A lone tryptophan stands out on a lysine-rich, mostly helical face of the target, a conserved domain protein from Bacillota. The binder is a nanobody, with three binding loops, CDR1 to CDR3, on a supporting framework. All structures and binding effects here are computed, not measured, and may be mistaken.

Target sequence: MAFSYNKLWKLLIDKKMMKKDLMAKTNLTSTTMAKMSKDLPVSMDVLARICKALDVNIGDIVDYVDDETPTI

Starting nanobody: QVQLQESGGGLVQAGGSLRLSCAASGSVSELILADWDRQAPGKQRELVATITIKGVAFYADSVKGRFTISRDNAKNTVYLQMNSLKPEDTAVYYCNADIEDEDGELGDYWGQGTQVTVSS

This is the structural model for those sequences.
């Protein structure tokens, strides 16, 4: 089971925001930001803070991706 | 302790190229996500390029097709290859990265910046 935050990183660059700016708007820690950078899960509270700060929905910042690779 | 250090800035004529480097040093286990920002005189600091831990790159429209972000994980270094430089690219360029240290702690780090000046 895997996640991708590629949409988040693209959203930041399109809005000309640094991760530092997002952290200031959301009061998130650098540890939480780094978890998303590693495509690791974060709490729904974290996702809600980001959605509020960026005026988007959860599906605009994270995807579920199927990381099963067939070994045939 | 982890530190980021930018290098490779300088003066170049329009149409020229520069390659910036951002080296992570100290107790670094893994360089995760990295980006380059810039701040031109009289302008807001802006995100220029981002590279994910998996090597996926994103670019601001103003530099797309001219700049390439890359990474060398063995050296814990991120690069910005800047081609077809314009006077509008004149700015201080800053490196930012998420890093896992040797104790497994995740953090966000910044360099001090390197000046790029493009003359016409």
């Amino acid at each position: 089971m895997a996640f991708s935050y590629n949409k988040l990183w693209k959203l930041l660059i399109d809005k000309k925001m640094m991760k530092k700016d997002l952290m200031a708007k959301t009061n998130l820690t650098s540890t939480t930001m780094a978890k998303m950078s590693k495509d690791l899960p974060v709490s729904m509270d974290v996702l809600a803070r980001i959605c509020k700060a960026l005026d988007v929905n959860i599906g605009d910042i994270v995807d579920y991706v199927d990381d099963e690779t067939p070994t045939i | 302790q982890v530190q980021l250090q930018e290098s490779g800035g300088g003066l170049v004529q329009a149409g020229g190229s520069l390659r910036l480097s951002c080296a992570a040093s100290g107790s670094v286990s893994e360089l995760i996500l990295a980006d380059w920002d810039r701040q031109a005189p009289g302008k807001q600091r802006e995100l220029v390029a981002t590279i994910t831990i998996k090597g996926v790159a994103f670019y601001a429209d103003s530099v797309k097709g001219r700049f390439t972000i890359s990474r060398d994980n063995a050296k814990n270094t991120v690069y910005l290859q800047m081609n077809s430089l314009k006077p509008e690219d004149t700015a201080v360029y800053y490196c930012n990265a998420d890093i896992e240290d040797e104790d497994g702690e995740l953090g966000d780090y910044w360099g001090q910046g390197t000046q790029v000046t493009v003359s016409s």

Residues are numbered sequentially along each chain, without an antibody numbering scheme. Each round swaps binder residues in the baseline, the best design so far.

## Round 1: T52M+L106E

Q: Is predicted binding diminished in the T52M+L106E variant?

A: Yes, greatly. The binder's Thr52 in CDR2 only grazes the target's Asn6 and Trp9, while its Leu106 in CDR3 rests against Ala34 and Lys35. The variant cannot be placed reliably on the target, so neither swap can be singled out. The starting design remains the baseline.

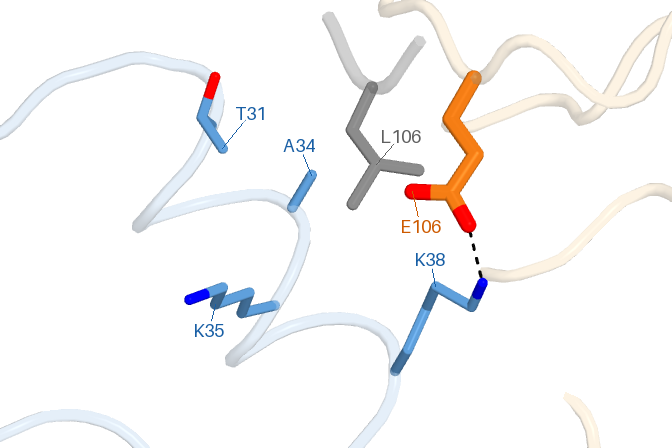
L106E is shown near the target's Thr31, Ala34, Lys35 and Lys38, with the old side chain gray, the new one orange and target residues blue. These views use one predicted model apiece and draw its polar contacts as dashes; the text follows the consensus of the predictions, so the two can differ.

## Round 2: F58H

Q: Following F58H, how does the binder compare with the baseline?

A: It is predicted to bind worse. Phe58 in CDR2 lies against the target's Asn6, Trp9, Lys10 and Ile13. Histidine keeps all but Asn6, yet its smaller, more polar ring probably suits this largely greasy patch less well. Phenylalanine stays.

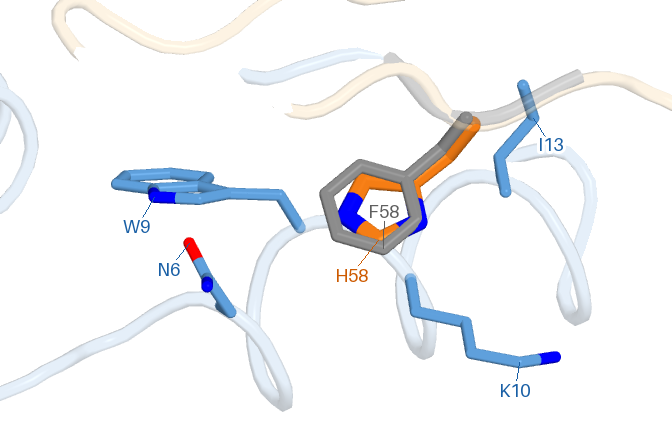
F58H is shown with the target's Asn6, Trp9, Lys10 and Ile13.

## Round 3: F58S

Q: Does F58S give the target a stronger partner?

A: No, a weaker one is predicted. Serine reaches only the target's Lys10, and a new contact between the binder's Val56 and the target's Asn6 does not make up the loss. Both replacements suggest that position 58 needs a broad nonpolar surface, so the baseline stands.

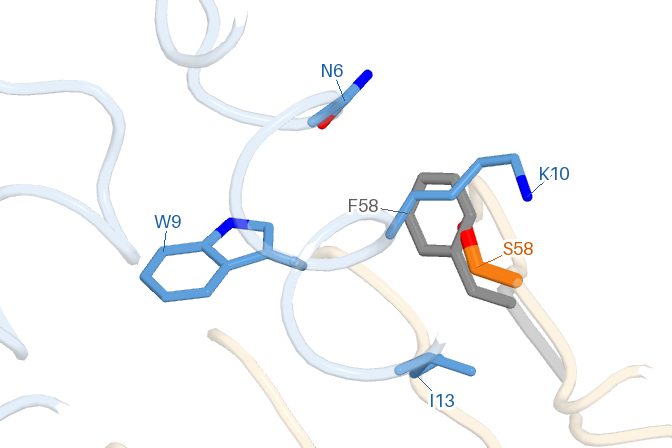
F58S is shown beside the target's Asn6, Trp9, Lys10 and Ile13.

## Round 4: L33A+D35N

Q: Any binding penalty from L33A+D35N?

A: Yes, a predicted penalty. Leu33 in CDR1 nestles against the target's Trp9, Lys19 and Ser37, whereas alanine just brushes Ser37. Binder residue 35 hardly reaches Lys19 as either aspartate or asparagine, and the binder's Asp108 gains contact with the target's Ser30. Lost leucine packing is a plausible cause, though the pair cannot prove it. Both swaps are dropped.

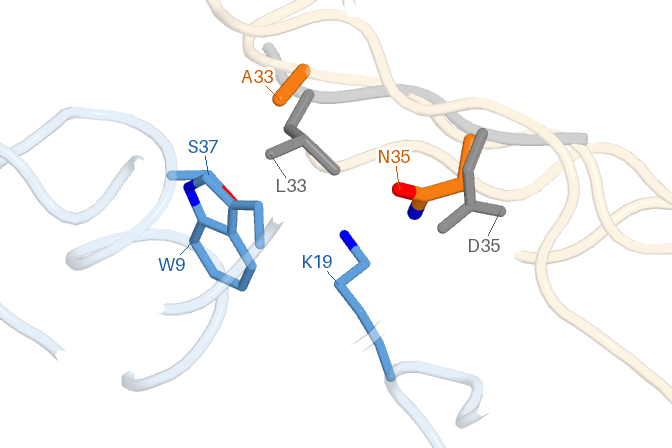
L33A+D35N is shown with the target's Trp9, Lys19 and Ser37.

## Round 5: L106D

Q: Does L106D weaken binding?

A: No, predicted binding looks about the same. Aspartate keeps leucine's contact with the target's Ala34, gives up Lys35 and forms a salt bridge, a pairing of opposite charges, with Lys38. Meanwhile, the binder's Glu30 loses its own bridge to Lys38, and its Asp98 loses touch with Ala34. Gains and losses seem to cancel, and Leu106 stays.

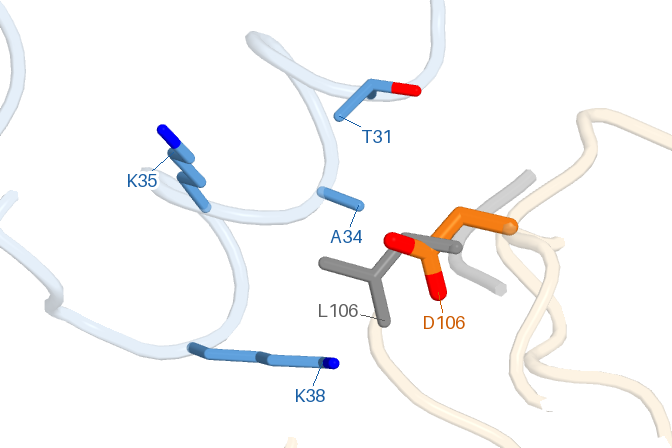
L106D is shown with the target's Thr31, Ala34, Lys35 and Lys38.

## Round 6: L33G

Q: How would L33G change the interaction?

A: It would be expected to weaken it. Glycine has no side chain to replace leucine against the target's Trp9, Lys19 and Ser37, leaving only a faint contact with Lys19. The binder's Asp108 also loses its salt bridge to that lysine. Leu33 is kept, and may support neighboring contacts as well as its own.

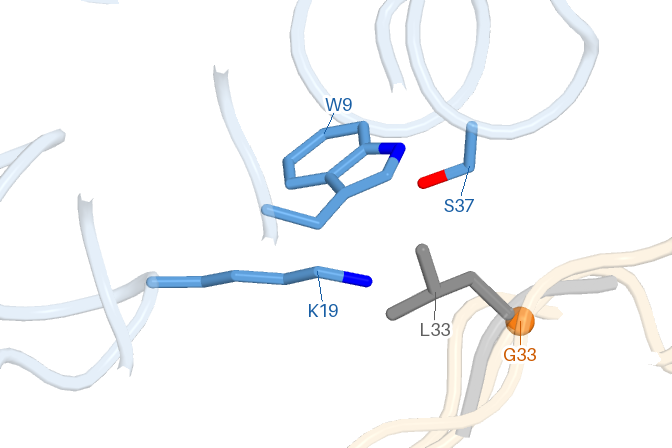
L33G is shown with the target's Trp9, Lys19 and Ser37.

## Round 7: I32R

Q: Is binding diminished in the I32R variant?

A: Yes, the prediction is diminished binding. Ile32 in CDR1 sits against the target's Ser37 and Lys38. Arginine still touches Lys38 and hydrogen-bonds to the backbone of Ala34, but brings positive charge close to that lysine, which loses its salt bridge to the binder's Glu100. Repulsion likely outweighs the new bond, and the swap is dropped.

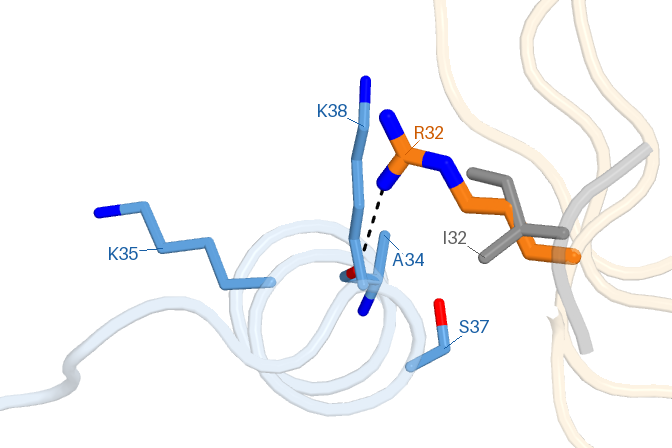
I32R is shown with the target's Ala34, Lys35, Ser37 and Lys38.

## Round 8: L33P

Q: After L33P, how does the binder compare with the baseline?

A: It is predicted to bind far worse. No trustworthy arrangement of the complex emerges. Proline probably forfeits leucine's reach to the target's Trp9, Lys19 and Ser37, and its rigid ring may also distort CDR1. Leucine stays.

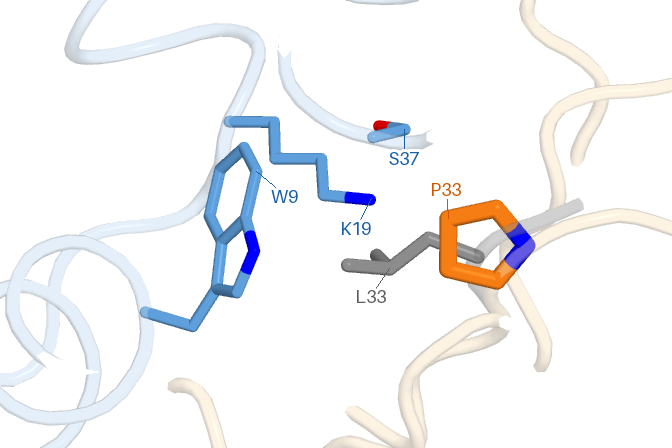
L33P is shown beside the target's Trp9, Lys19 and Ser37.

## Round 9: I32R+K54H

Q: Does I32R+K54H give the target a stronger partner?

A: No, a weaker one is expected. In the baseline, Ile32 meets the target's Ser37 and Lys38, and Lys54 in CDR2 skims Asp39. The variant's position is too uncertain to read contacts from. I32R is already unfavorable alone, so histidine's role is unclear. Neither is kept.

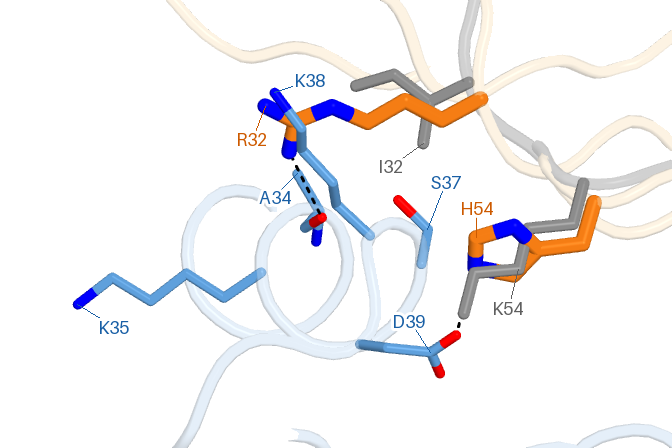
I32R+K54H is shown with the target's Ala34, Lys35, Ser37, Lys38 and Asp39.

## Round 10: I53R

Q: Any binding penalty from I53R?

A: None; it is a predicted bonus. Ile53 in CDR2 scarcely reaches the target's Ser37, while the longer arginine lies against Lys38. Its extra reach probably helps, and the target's acidic Asp39 next door may make the charge welcome here. I53R joins the baseline.

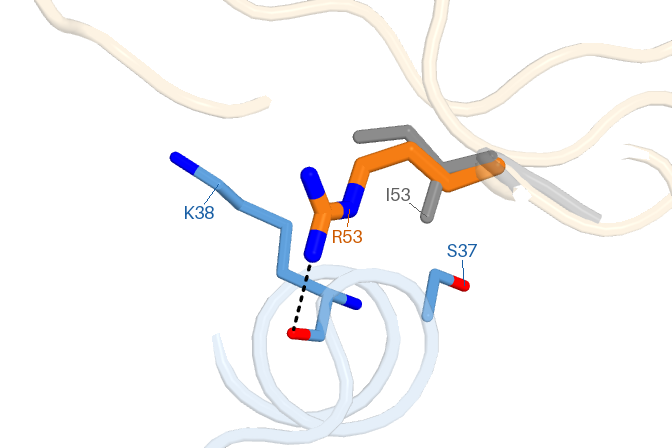
I53R is shown with the target's Ser37 and Lys38.

## Round 11: I32L

Q: Does I32L weaken binding?

A: No, it is predicted to strengthen it. Leucine meets the same target residues as isoleucine, Ser37 and Lys38. Elsewhere, the binder's Glu30 loses its bridge to Lys38, and its Trp110 loses contact with Lys20. These contacts do not explain the gain, though leucine's different branching may fit better. I32L is carried forward with I53R.

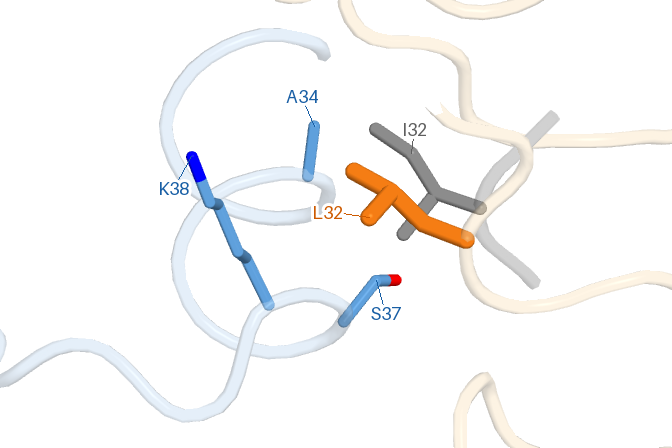
I32L is shown with the target's Ala34, Ser37 and Lys38.

## Round 12: R53K+K54P

Q: How would R53K+K54P change the interaction?

A: It would weaken it sharply, by prediction. In this baseline's model, Arg53 touches the target's Lys38, hydrogen-bonds to its backbone and forms a salt bridge with Asp39, while the binder's Lys54 pairs with the target's Glu68. Neither replacement holds a lasting contact. Lysine offers fewer hydrogen bonds than arginine and proline may reshape CDR2, but their effects cannot be separated. Both are dropped.

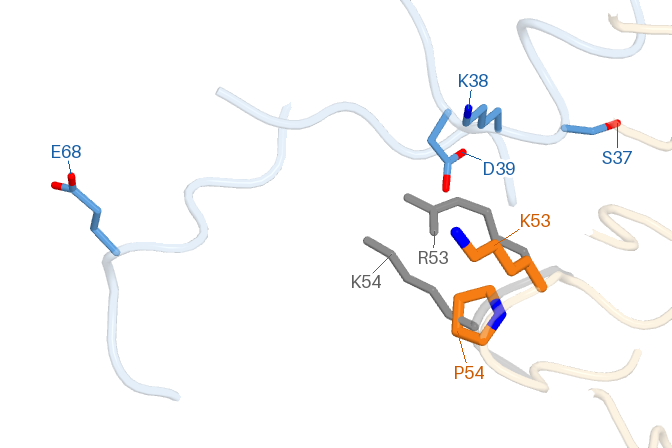
R53K+K54P is shown with the target's Ser37, Lys38, Asp39 and Glu68.

## Round 13: S29R

Q: Is binding diminished in the S29R variant?

A: No, predicted binding is essentially unchanged. Neither serine nor arginine at this CDR1 position keeps contact with the target, so the added charge presumably has little to act on. Ser29 stays.

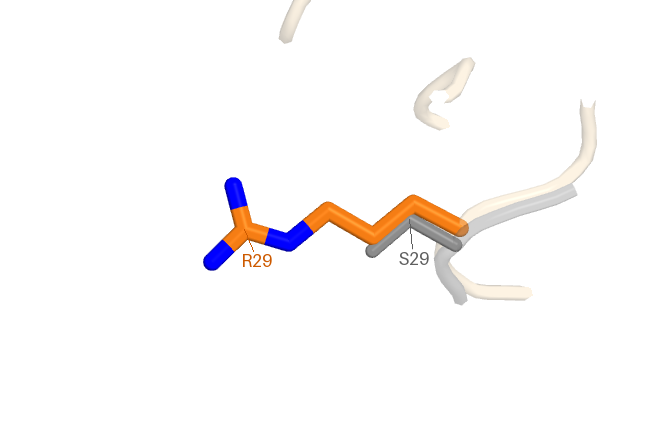
S29R is shown with no target residue close enough to draw.

## Round 14: E105D

Q: Following E105D, how does the binder compare with the baseline?

A: It is predicted to bind comparably. The swap shortens a CDR3 side chain while preserving its negative charge, and neither version engages the target consistently. The baseline keeps Glu105.

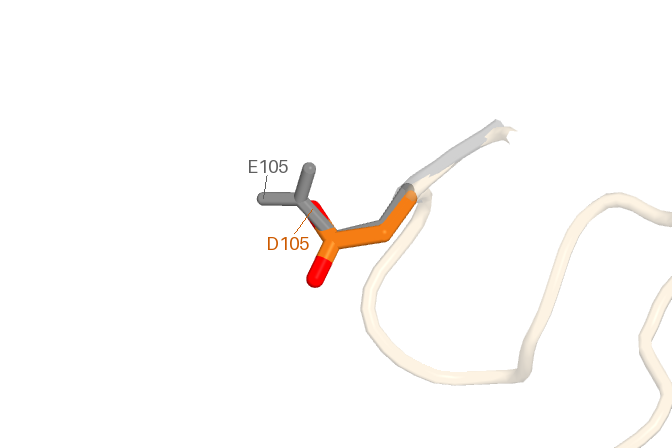
E105D is shown with no target residue within drawing range.

## Round 15: N96D

Q: Does N96D give the target a stronger partner?

A: No, a roughly equivalent one is predicted. At the base of CDR3, Asn96's hydrogen bond to the target's Lys19 becomes a salt bridge. That lysine already pairs with the binder's Asp98 and Asp108, so a third acid may add little. Asn96 stays.

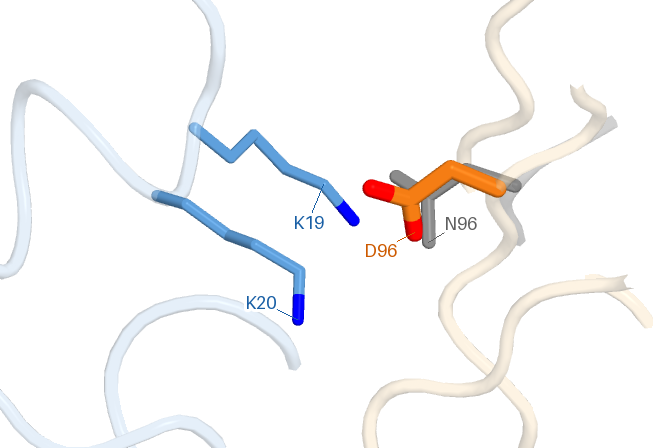
N96D is shown with the target's Lys19 and Lys20.

## Round 16: G107D+D108E

Q: Any binding penalty from G107D+D108E?

A: None; the prediction is a bonus. Gly107 in CDR3 only grazes the target's Ala34, whereas aspartate hydrogen-bonds to Ser30. Glu108 preserves the salt bridge to Lys19, and the backbone of the binder's Leu106 gains a hydrogen bond to the target's Thr31. The added bonds plausibly secure the loop, although neither swap is tested alone. Both are kept.

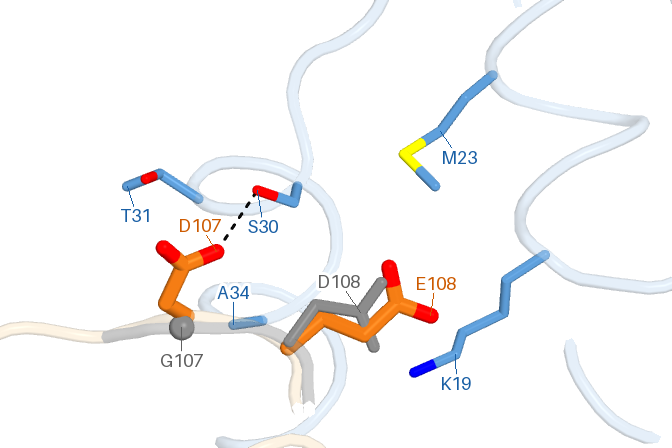
G107D+D108E is shown with the target's Lys19, Met23, Ser30, Thr31 and Ala34.

## The resulting design

The best design carries I32L+I53R+G107D+D108E. It is predicted to bind far better than the starting nanobody, with a confidently modelled interface.

Final sequence: QVQLQESGGGLVQAGGSLRLSCAASGSVSELLLADWDRQAPGKQRELVATITRKGVAFYADSVKGRFTISRDNAKNTVYLQMNSLKPEDTAVYYCNADIEDEDGELDEYWGQGTQVTVSS

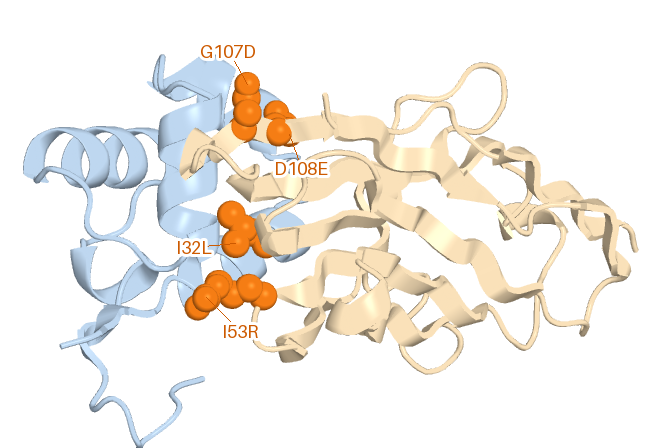
The whole final complex is shown with the target pale blue, the binder pale orange and side chains that differ from the start as orange spheres.

## What this target wants

The predictions favor nonpolar cover around the target's Trp9, supplied by the binder's Leu33 and Phe58. Leu32 suits the neighboring Ser37 and Lys38, and Arg53 reaches Lys38 from CDR2. Framework contacts, untested by swaps, place Leu47 against the target's Ile13, and Asp37 and Arg45 against its Met18.

In CDR3, they favor acidic and hydrogen-bonding side chains. The binder's Asn96, Asp98 and Glu108 surround the target's Lys19, Glu100 pairs with Lys38, and Asp107 bonds to Ser30. Position 106, beside the target's Ala34, accepts leucine or aspartate.

The predictions argue against smaller or more polar residues at binder position 58, shrinking Leu33 or replacing it with proline, arginine at 32, and trading Arg53 and Lys54 together for lysine and proline. Extra acid at 96 and the swaps tried at the noncontacting positions 29 and 105 bring no predicted gain.